The target is an AraC family transcriptional regulator from Pseudomonas. Its binding site is largely helical and rich in basic residues, including R53, R73, R76, R108 and K112, with a hydrophobic patch around M32, I40, V42 and M72.

Target sequence: MNSDHCTVLATVALKTTGLLKPWQVTTAKRLMLENLDTGITVTEVAQACSLSRSHFTRMFRDTMHVPPQQWMREQRLRKSKELLGGSGMMLAEIALECGFCDQSHFCRTFVKAEGISPQAWQRQASTQTEPLLNQGAHLYSSDATAAIYL

The binder is a nanobody that meets this site mainly through CDR3, and its residues are numbered sequentially along the chain.

Starting nanobody: QVQLVESGGGLVQAGGSLRLSCAASESTSSIYDMGWFRQAPGPEREFVATIDWSSGTTYYRNSVKGRFTISRDNAKNTVYLQMNNMKPEDTAVYYCAAEDRDSDSLRYDYDYWGQGTQVTVSS

Computed backbone of the complex, before any changes:
Amino acid sequence: MNSDHCTVLATVALKTTGLLKPWQVTTAKRLMLENLDTGITVTEVAQACSLSRSHFTRMFRDTMHVPPQQWMREQRLRKSKELLGGSGMMLAEIALECGFCDQSHFCRTFVKAEGISPQAWQRQASTQTEPLLNQGAHLYSSDATAAIYL
Amino acid sequence: QVQLVESGGGLVQAGGSLRLSCAASESTSSIYDMGWFRQAPGPEREFVATIDWSSGTTYYRNSVKGRFTISRDNAKNTVYLQMNNMKPEDTAVYYCAAEDRDSDSLRYDYDYWGQGTQVTVSS
């Protein structure tokens, strides 16, 4: 009678396989954010991470849950909301500061993402924090036209 | 890569109609939006109309709203611009353009442009 017993040890695999390493995430985000206004290529960012374009794109998507192009667009829109909420800048100035080619391009992209115009978004933010004392009436007329269709 | 070919331009009397077409040479599965721009004599190319490729949502320049209609045919990889009640100020070279969701460039600009088609509205 043999009482021998075979024990099998389970190996737990790390879930980080196939993801960007922390230094690659830091490098990619820094390069993309530093180049919001002028742009950079996915190939250039991938090279800085020591990856091919195709490997970088897949690993970025798996790590960040969006493709690099969408992440970049989201960062530009995030910056634009900060400027709309607190800078006093004209829409044309905000568009250029965030890397849009003109005000019309900014407004269309913003409406596509947020569902409302930049001016309407700005009004909502103002009415939740404080009224715009000298600009409230301005927001209802000319800027709404420019923000939606031009 | 994607090539855009415009057609349907020409001469029309004020109040008349034209229909422009823009055919993409290859798959449009990665296109974010597609549309029409125009350039009259002068330095600036102006937005006319765009269509979001996934949702079909349309956007128009105010001066053409109600007169122009953008549409698409996914089976033909083609976008159309129906221009009604045309005015002399609509005279321009009309360009088709498309923004690619998957472009290697992370610039925020239209990636593909047609060569343009002349539209002339006479009084």

All structures and effects here are computed, with each outcome drawn from a comparison of predicted interfaces rather than a measurement. Each mutant adds one edit to the working design, the best design so far.

## Mutant 1: R107->T

Binder R107, in CDR3, only grazes target T38, G39 and R76. What is the expected effect of R107->T on binding?

Prediction: Likely much impaired, so R107 stays. The mutant has no reliable modelled pose. Such light contacts do not explain the loss, though a β-branched threonine may distort the loop.

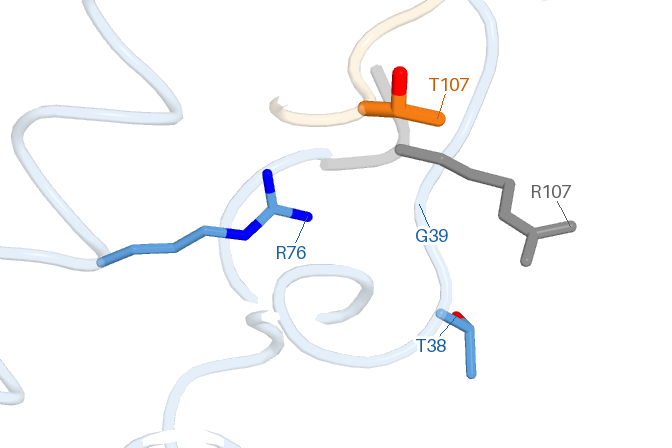
R107->T beside target T38, G39 and R76, with the old side chain gray, the new one orange and target residues blue. Each close-up shows one of several predicted models, with close polar atoms joined by dashes; some don't hold up in repeat predictions, and the text doesn't count them.

## Mutant 2: D102->T

In CDR3, binder D102 hydrogen-bonds through its backbone to target R53. Is the interaction likely to be reinforced by D102->T?

Prediction: No, likely severely undermined, and the edit is dropped. No dependable binding arrangement emerges. Threonine could make the same backbone bond, so the aspartate may matter for loop shape or for its charge near a basic surface.

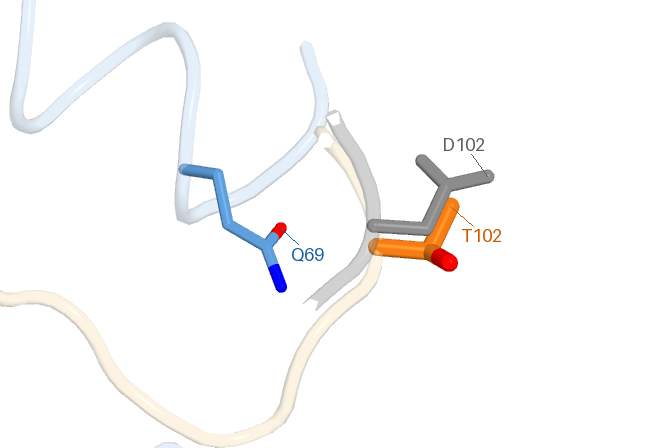
D102->T, shown with target Q69.

## Mutant 3: S103->G

The backbone of binder S103, also in CDR3, hydrogen-bonds to target Q69. Would you expect S103->G to help the nanobody engage?

Prediction: No, it should hinder engagement, so serine remains. The mutant's placement is uncertain. Glycine's extra flexibility may make the loop's binding shape harder to hold.

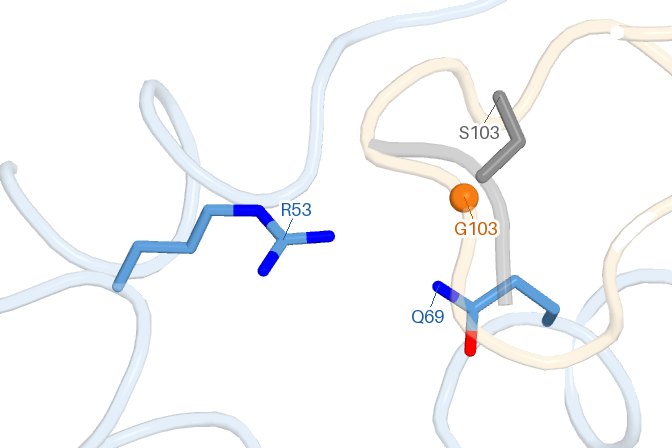
S103->G, shown with target R53 and Q69.

## Mutant 4: Y59->I

Binder Y59, in CDR2, rests against target R108. How is binding expected to respond to Y59->I?

Prediction: Likely improved, and this mutant becomes the working design. I59 keeps the contact with target R108 and adds K112, I148 and L150, although binder D52 stops packing against target K112. The compact, β-branched side chain seems to fit between the stems of the basic residues and the target's hydrophobic C-terminal strand.

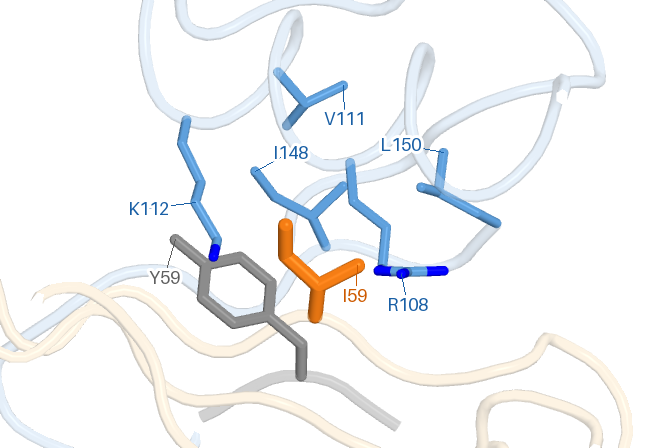
Y59->I among target R108, V111, K112, I148 and L150.

## Mutant 5: S103->P

Binder S103 offers the CDR3 backbone a hydrogen bond with target Q69. Is S103->P likely to strengthen the interaction?

Prediction: No, likely greatly weakened, and the edit is discarded. The mutant cannot be placed with confidence. Proline restricts the backbone and removes its amide hydrogen. Taken with the glycine result, this suggests that the loop needs a particular geometry that serine supports.

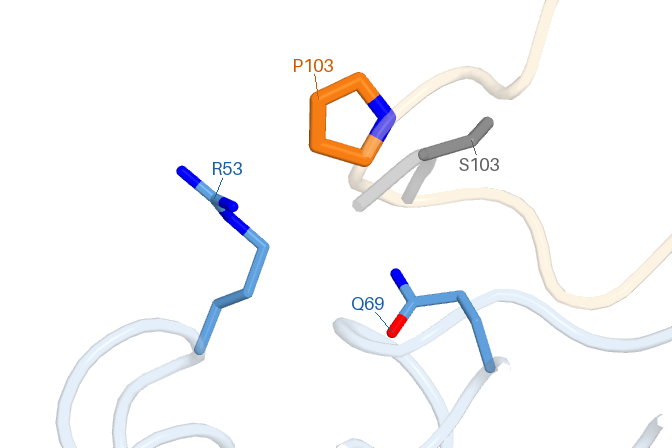
S103->P, shown with target R53 and Q69.

## Mutant 6: R101->H

Binder R101, in CDR3, just brushes target Q69. Should R101->H help the binder engage?

Prediction: No, it should hinder engagement, so the working design is unchanged. H101 lies against target P67 and makes a backbone hydrogen bond to target Q69, while binder L106 gains contact with target P68. These added contacts leave the decline unexplained.

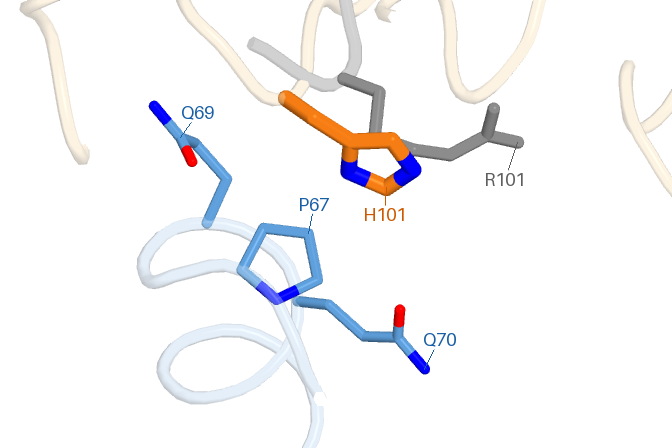
R101->H near target P67, Q69 and Q70.

## Mutant 7: R101->D

The same binder arginine has only its glancing contact with target Q69. What binding outcome would you expect from R101->D?

Prediction: Likely improved, and the edit is carried forward. D101 packs against target P67 and Q69 and forms a salt bridge with target R73. Binder S103 gains a backbone hydrogen bond to target R53, and binder L106 reaches target P68. Reversing the charge plausibly turns repulsion into attraction and helps seat the loop.

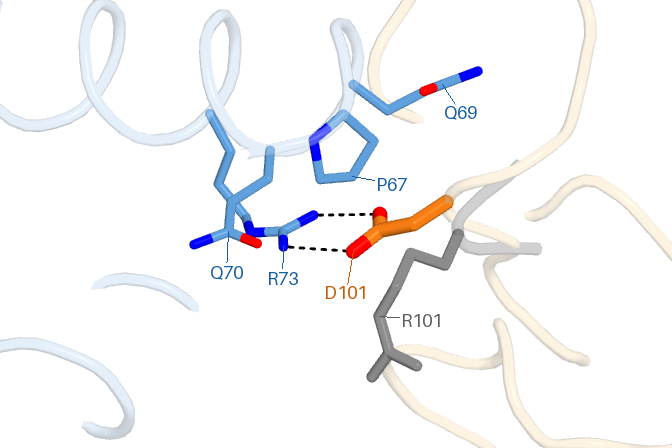
R101->D near target P67, Q69, Q70 and R73.

## Mutant 8: I59->L

Binder I59, in CDR2, nestles against target R108, K112, I148 and L150. Is I59->L likely to reinforce the interaction?

Prediction: No, likely undermined, so isoleucine stays. L59 touches only target R108 and K112. Binder T58 and Y60 lose their backbone pairing with target I148, and Y60 also leaves target A147. Since the two side chains are isomers, shape is the probable cause: β-branching favors an extended backbone suited to strand pairing.

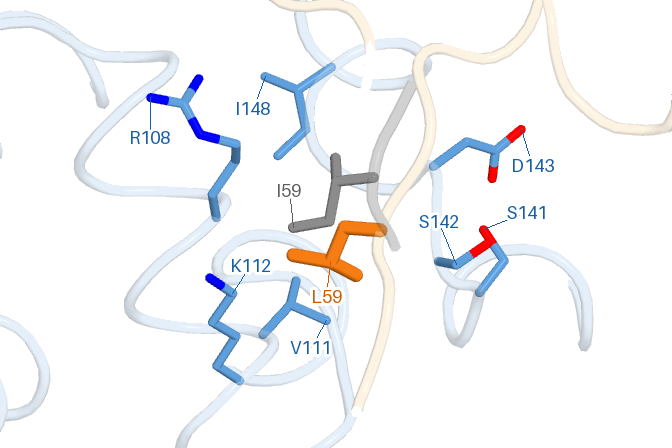
I59->L with target R108, V111, K112, S141, S142, D143 and I148.

## Mutant 9: D101->Q

Binder D101, in CDR3, contacts target P67 and Q69 and pairs with the charge of target R73. Would you expect D101->Q to aid engagement?

Prediction: No, it should hinder engagement, and aspartate is retained. Q101 makes only a backbone hydrogen bond to target Q69, and binder S103 loses its bond to target R53. Glutamine cannot form the salt bridge, which suggests that polarity is no substitute for negative charge here.

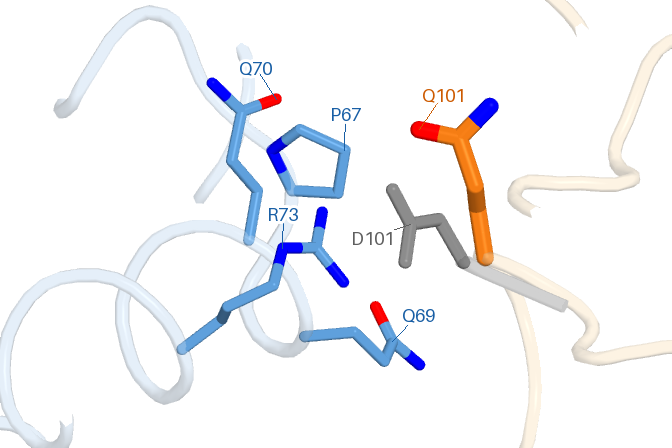
D101->Q near target P67, Q69, Q70 and R73.

## Mutant 10: Y108->D

Binder Y108, in CDR3, lies against target R73, R76, F100, H105 and T109. How should binding compare after Y108->D?

Prediction: Likely improved, making this the working design. D108 still touches target R76, F100 and H105, and it hydrogen-bonds to H105 and the backbone of target C101. Binder E99 regains a salt bridge with target R73 that the starting design had. A small carboxylate appears to suit this pocket's hydrogen-bond donors and basic surroundings better than a ring does.

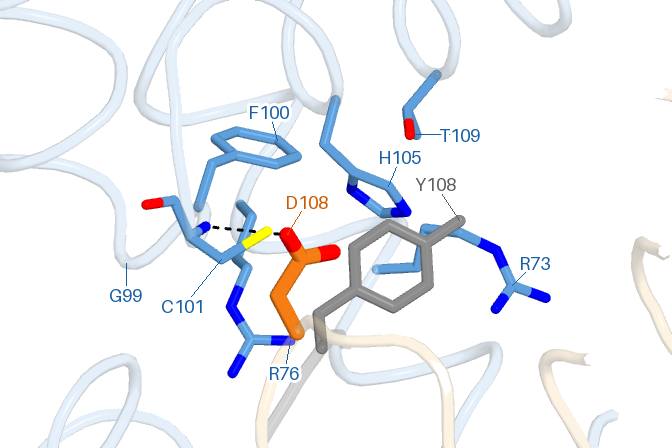
Y108->D among target R73, R76, G99, F100, C101, H105 and T109.

## Mutant 11: D33->F

Binder D33, in CDR1, forms a salt bridge with target K112. Is the interaction likely to be reinforced by D33->F?

Prediction: No, likely heavily undermined, so D33 stays. F33 packs against target R108, T109 and K112. Binder D52 takes up a salt bridge with that lysine, and CDR3 gains hydrogen bonds. However, binder I59 loses target K112, and binder T58 loses its bonds to target A146 and I148. The ring probably crowds this region and disturbs the strand pairing, besides removing a useful charge.

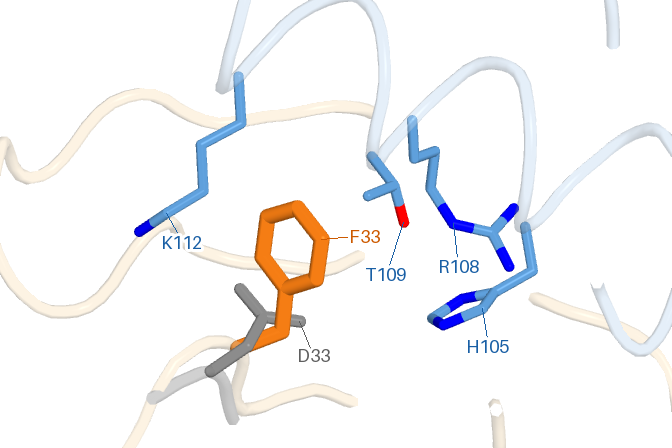
D33->F beside target H105, R108, T109 and K112.

## Mutant 12: G56->S

Binder G56, in CDR2, has no lasting contact with the target. Would G56->S be expected to help the binder engage?

Prediction: No, engagement seems unaffected, and the edit is not adopted. Serine finds no stable partner either, presumably because this position lies outside the interface.

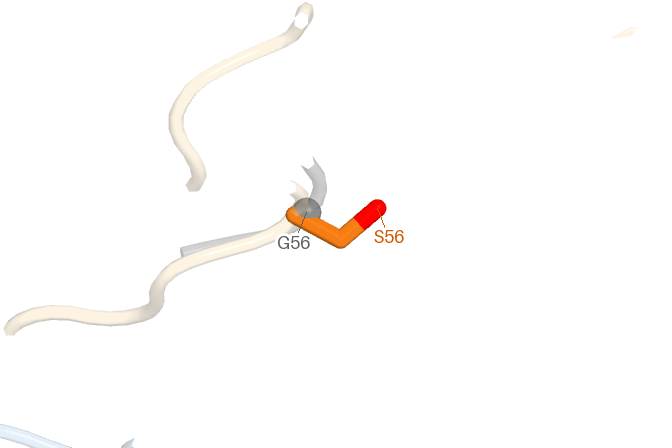
G56->S, with no target residue near enough to draw.

## Mutant 13: D104->H

Binder D104, in CDR3, packs against target T41 and R53 and forms a salt bridge with R53. It also pairs backbones with target V42 and hydrogen-bonds to the side chain and backbone of target T43. What is the expected binding outcome of D104->H?

Prediction: Likely impaired, so aspartate is kept. H104 retains the pairing with target V42 and both touches and hydrogen-bonds to target R53, but the salt bridge and T43 bonds disappear. Binder R107 gains a backbone bond to target Q69, while binder D101, D102 and S103 each lose a contact. The carboxylate probably anchors this whole stretch of the loop.

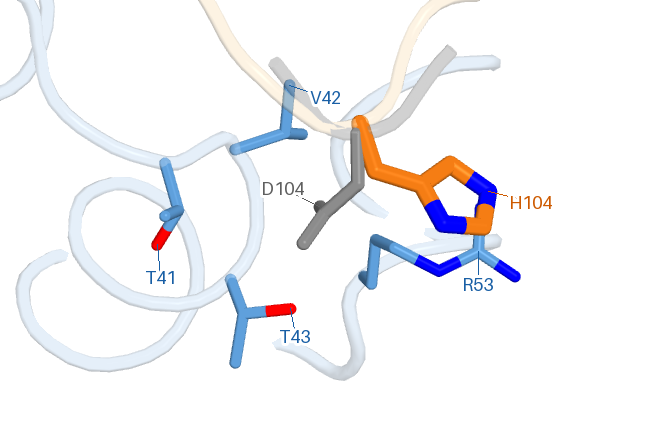
D104->H beside target T41, V42, T43 and R53.

## Mutant 14: T57->A

Binder T57, in CDR2, lightly touches target A146 and I148. Is T57->A likely to strengthen the interaction?

Prediction: No, likely left much as it is, and threonine remains. A57 makes no persistent contact, suggesting that those faint touches contribute little.

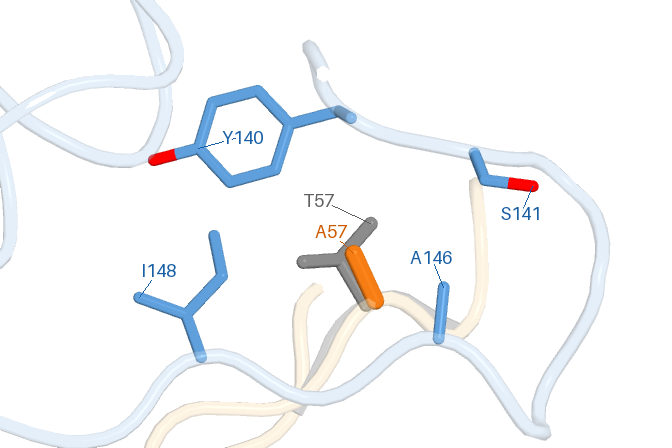
T57->A near target Y140, S141, A146 and I148.

## Mutant 15: S55->L

Binder S55, in CDR2, makes marginal contact with target D143. Would you expect S55->L to help engagement?

Prediction: No, engagement seems about the same, so the working design stands. L55 finds no consistent partner, and binder T58 loses a hydrogen bond to the backbone of target A146 at little apparent cost. The leucine probably points into solvent.

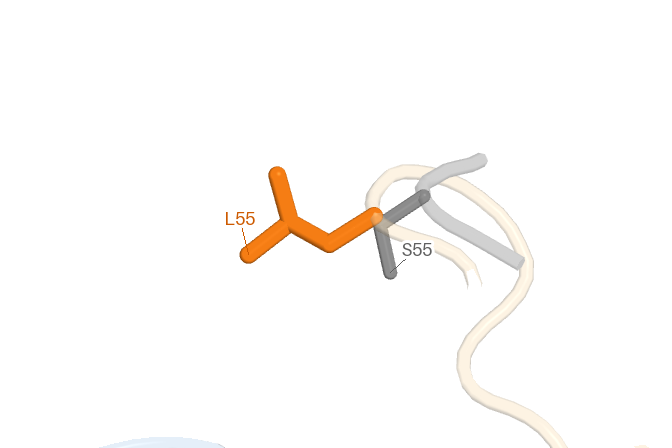
S55->L, with no target residue within drawing range.

## What this target wants

The best design carries Y59->I, R101->D and Y108->D. It is predicted to bind far better than the starting nanobody, with a confidently modelled interface.

Final nanobody: QVQLVESGGGLVQAGGSLRLSCAASESTSSIYDMGWFRQAPGPEREFVATIDWSSGTTIYRNSVKGRFTISRDNAKNTVYLQMNNMKPEDTAVYYCAAEDDDSDSLRDDYDYWGQGTQVTVSS

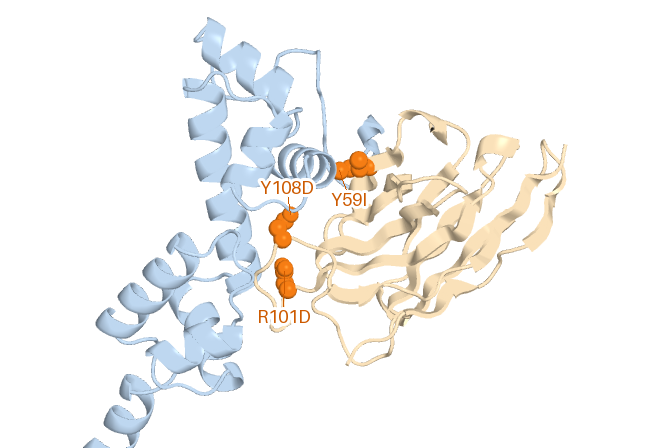
The final complex, with the target pale blue, the binder pale orange and the side chains that differ from the start as orange spheres.

The predictions favor short acidic side chains facing this basic surface. Binder D33 meets target K112, binder D101 and E99 meet target R73, and binder D104 meets target R53 and T43. Binder D108 accepts hydrogen bonds around target C101 and H105.

They also favor isoleucine at binder position 59, over tyrosine or leucine. Around it, binder T58, Y60 and N62 pair their backbones with the target from A146 to L150. Binder L106 covers the hydrophobic patch at target M32, I40, V42 and M72, although no mutant tests it.

The modelled results argue against trading the aspartates at binder positions 33, 101, 102 and 104 for the uncharged residues tried. They also disfavor glycine or proline at 103 and threonine at 107, where sparse contacts may conceal a role in shaping CDR3. The edits tried at binder positions 55 to 57 are predicted to make little difference.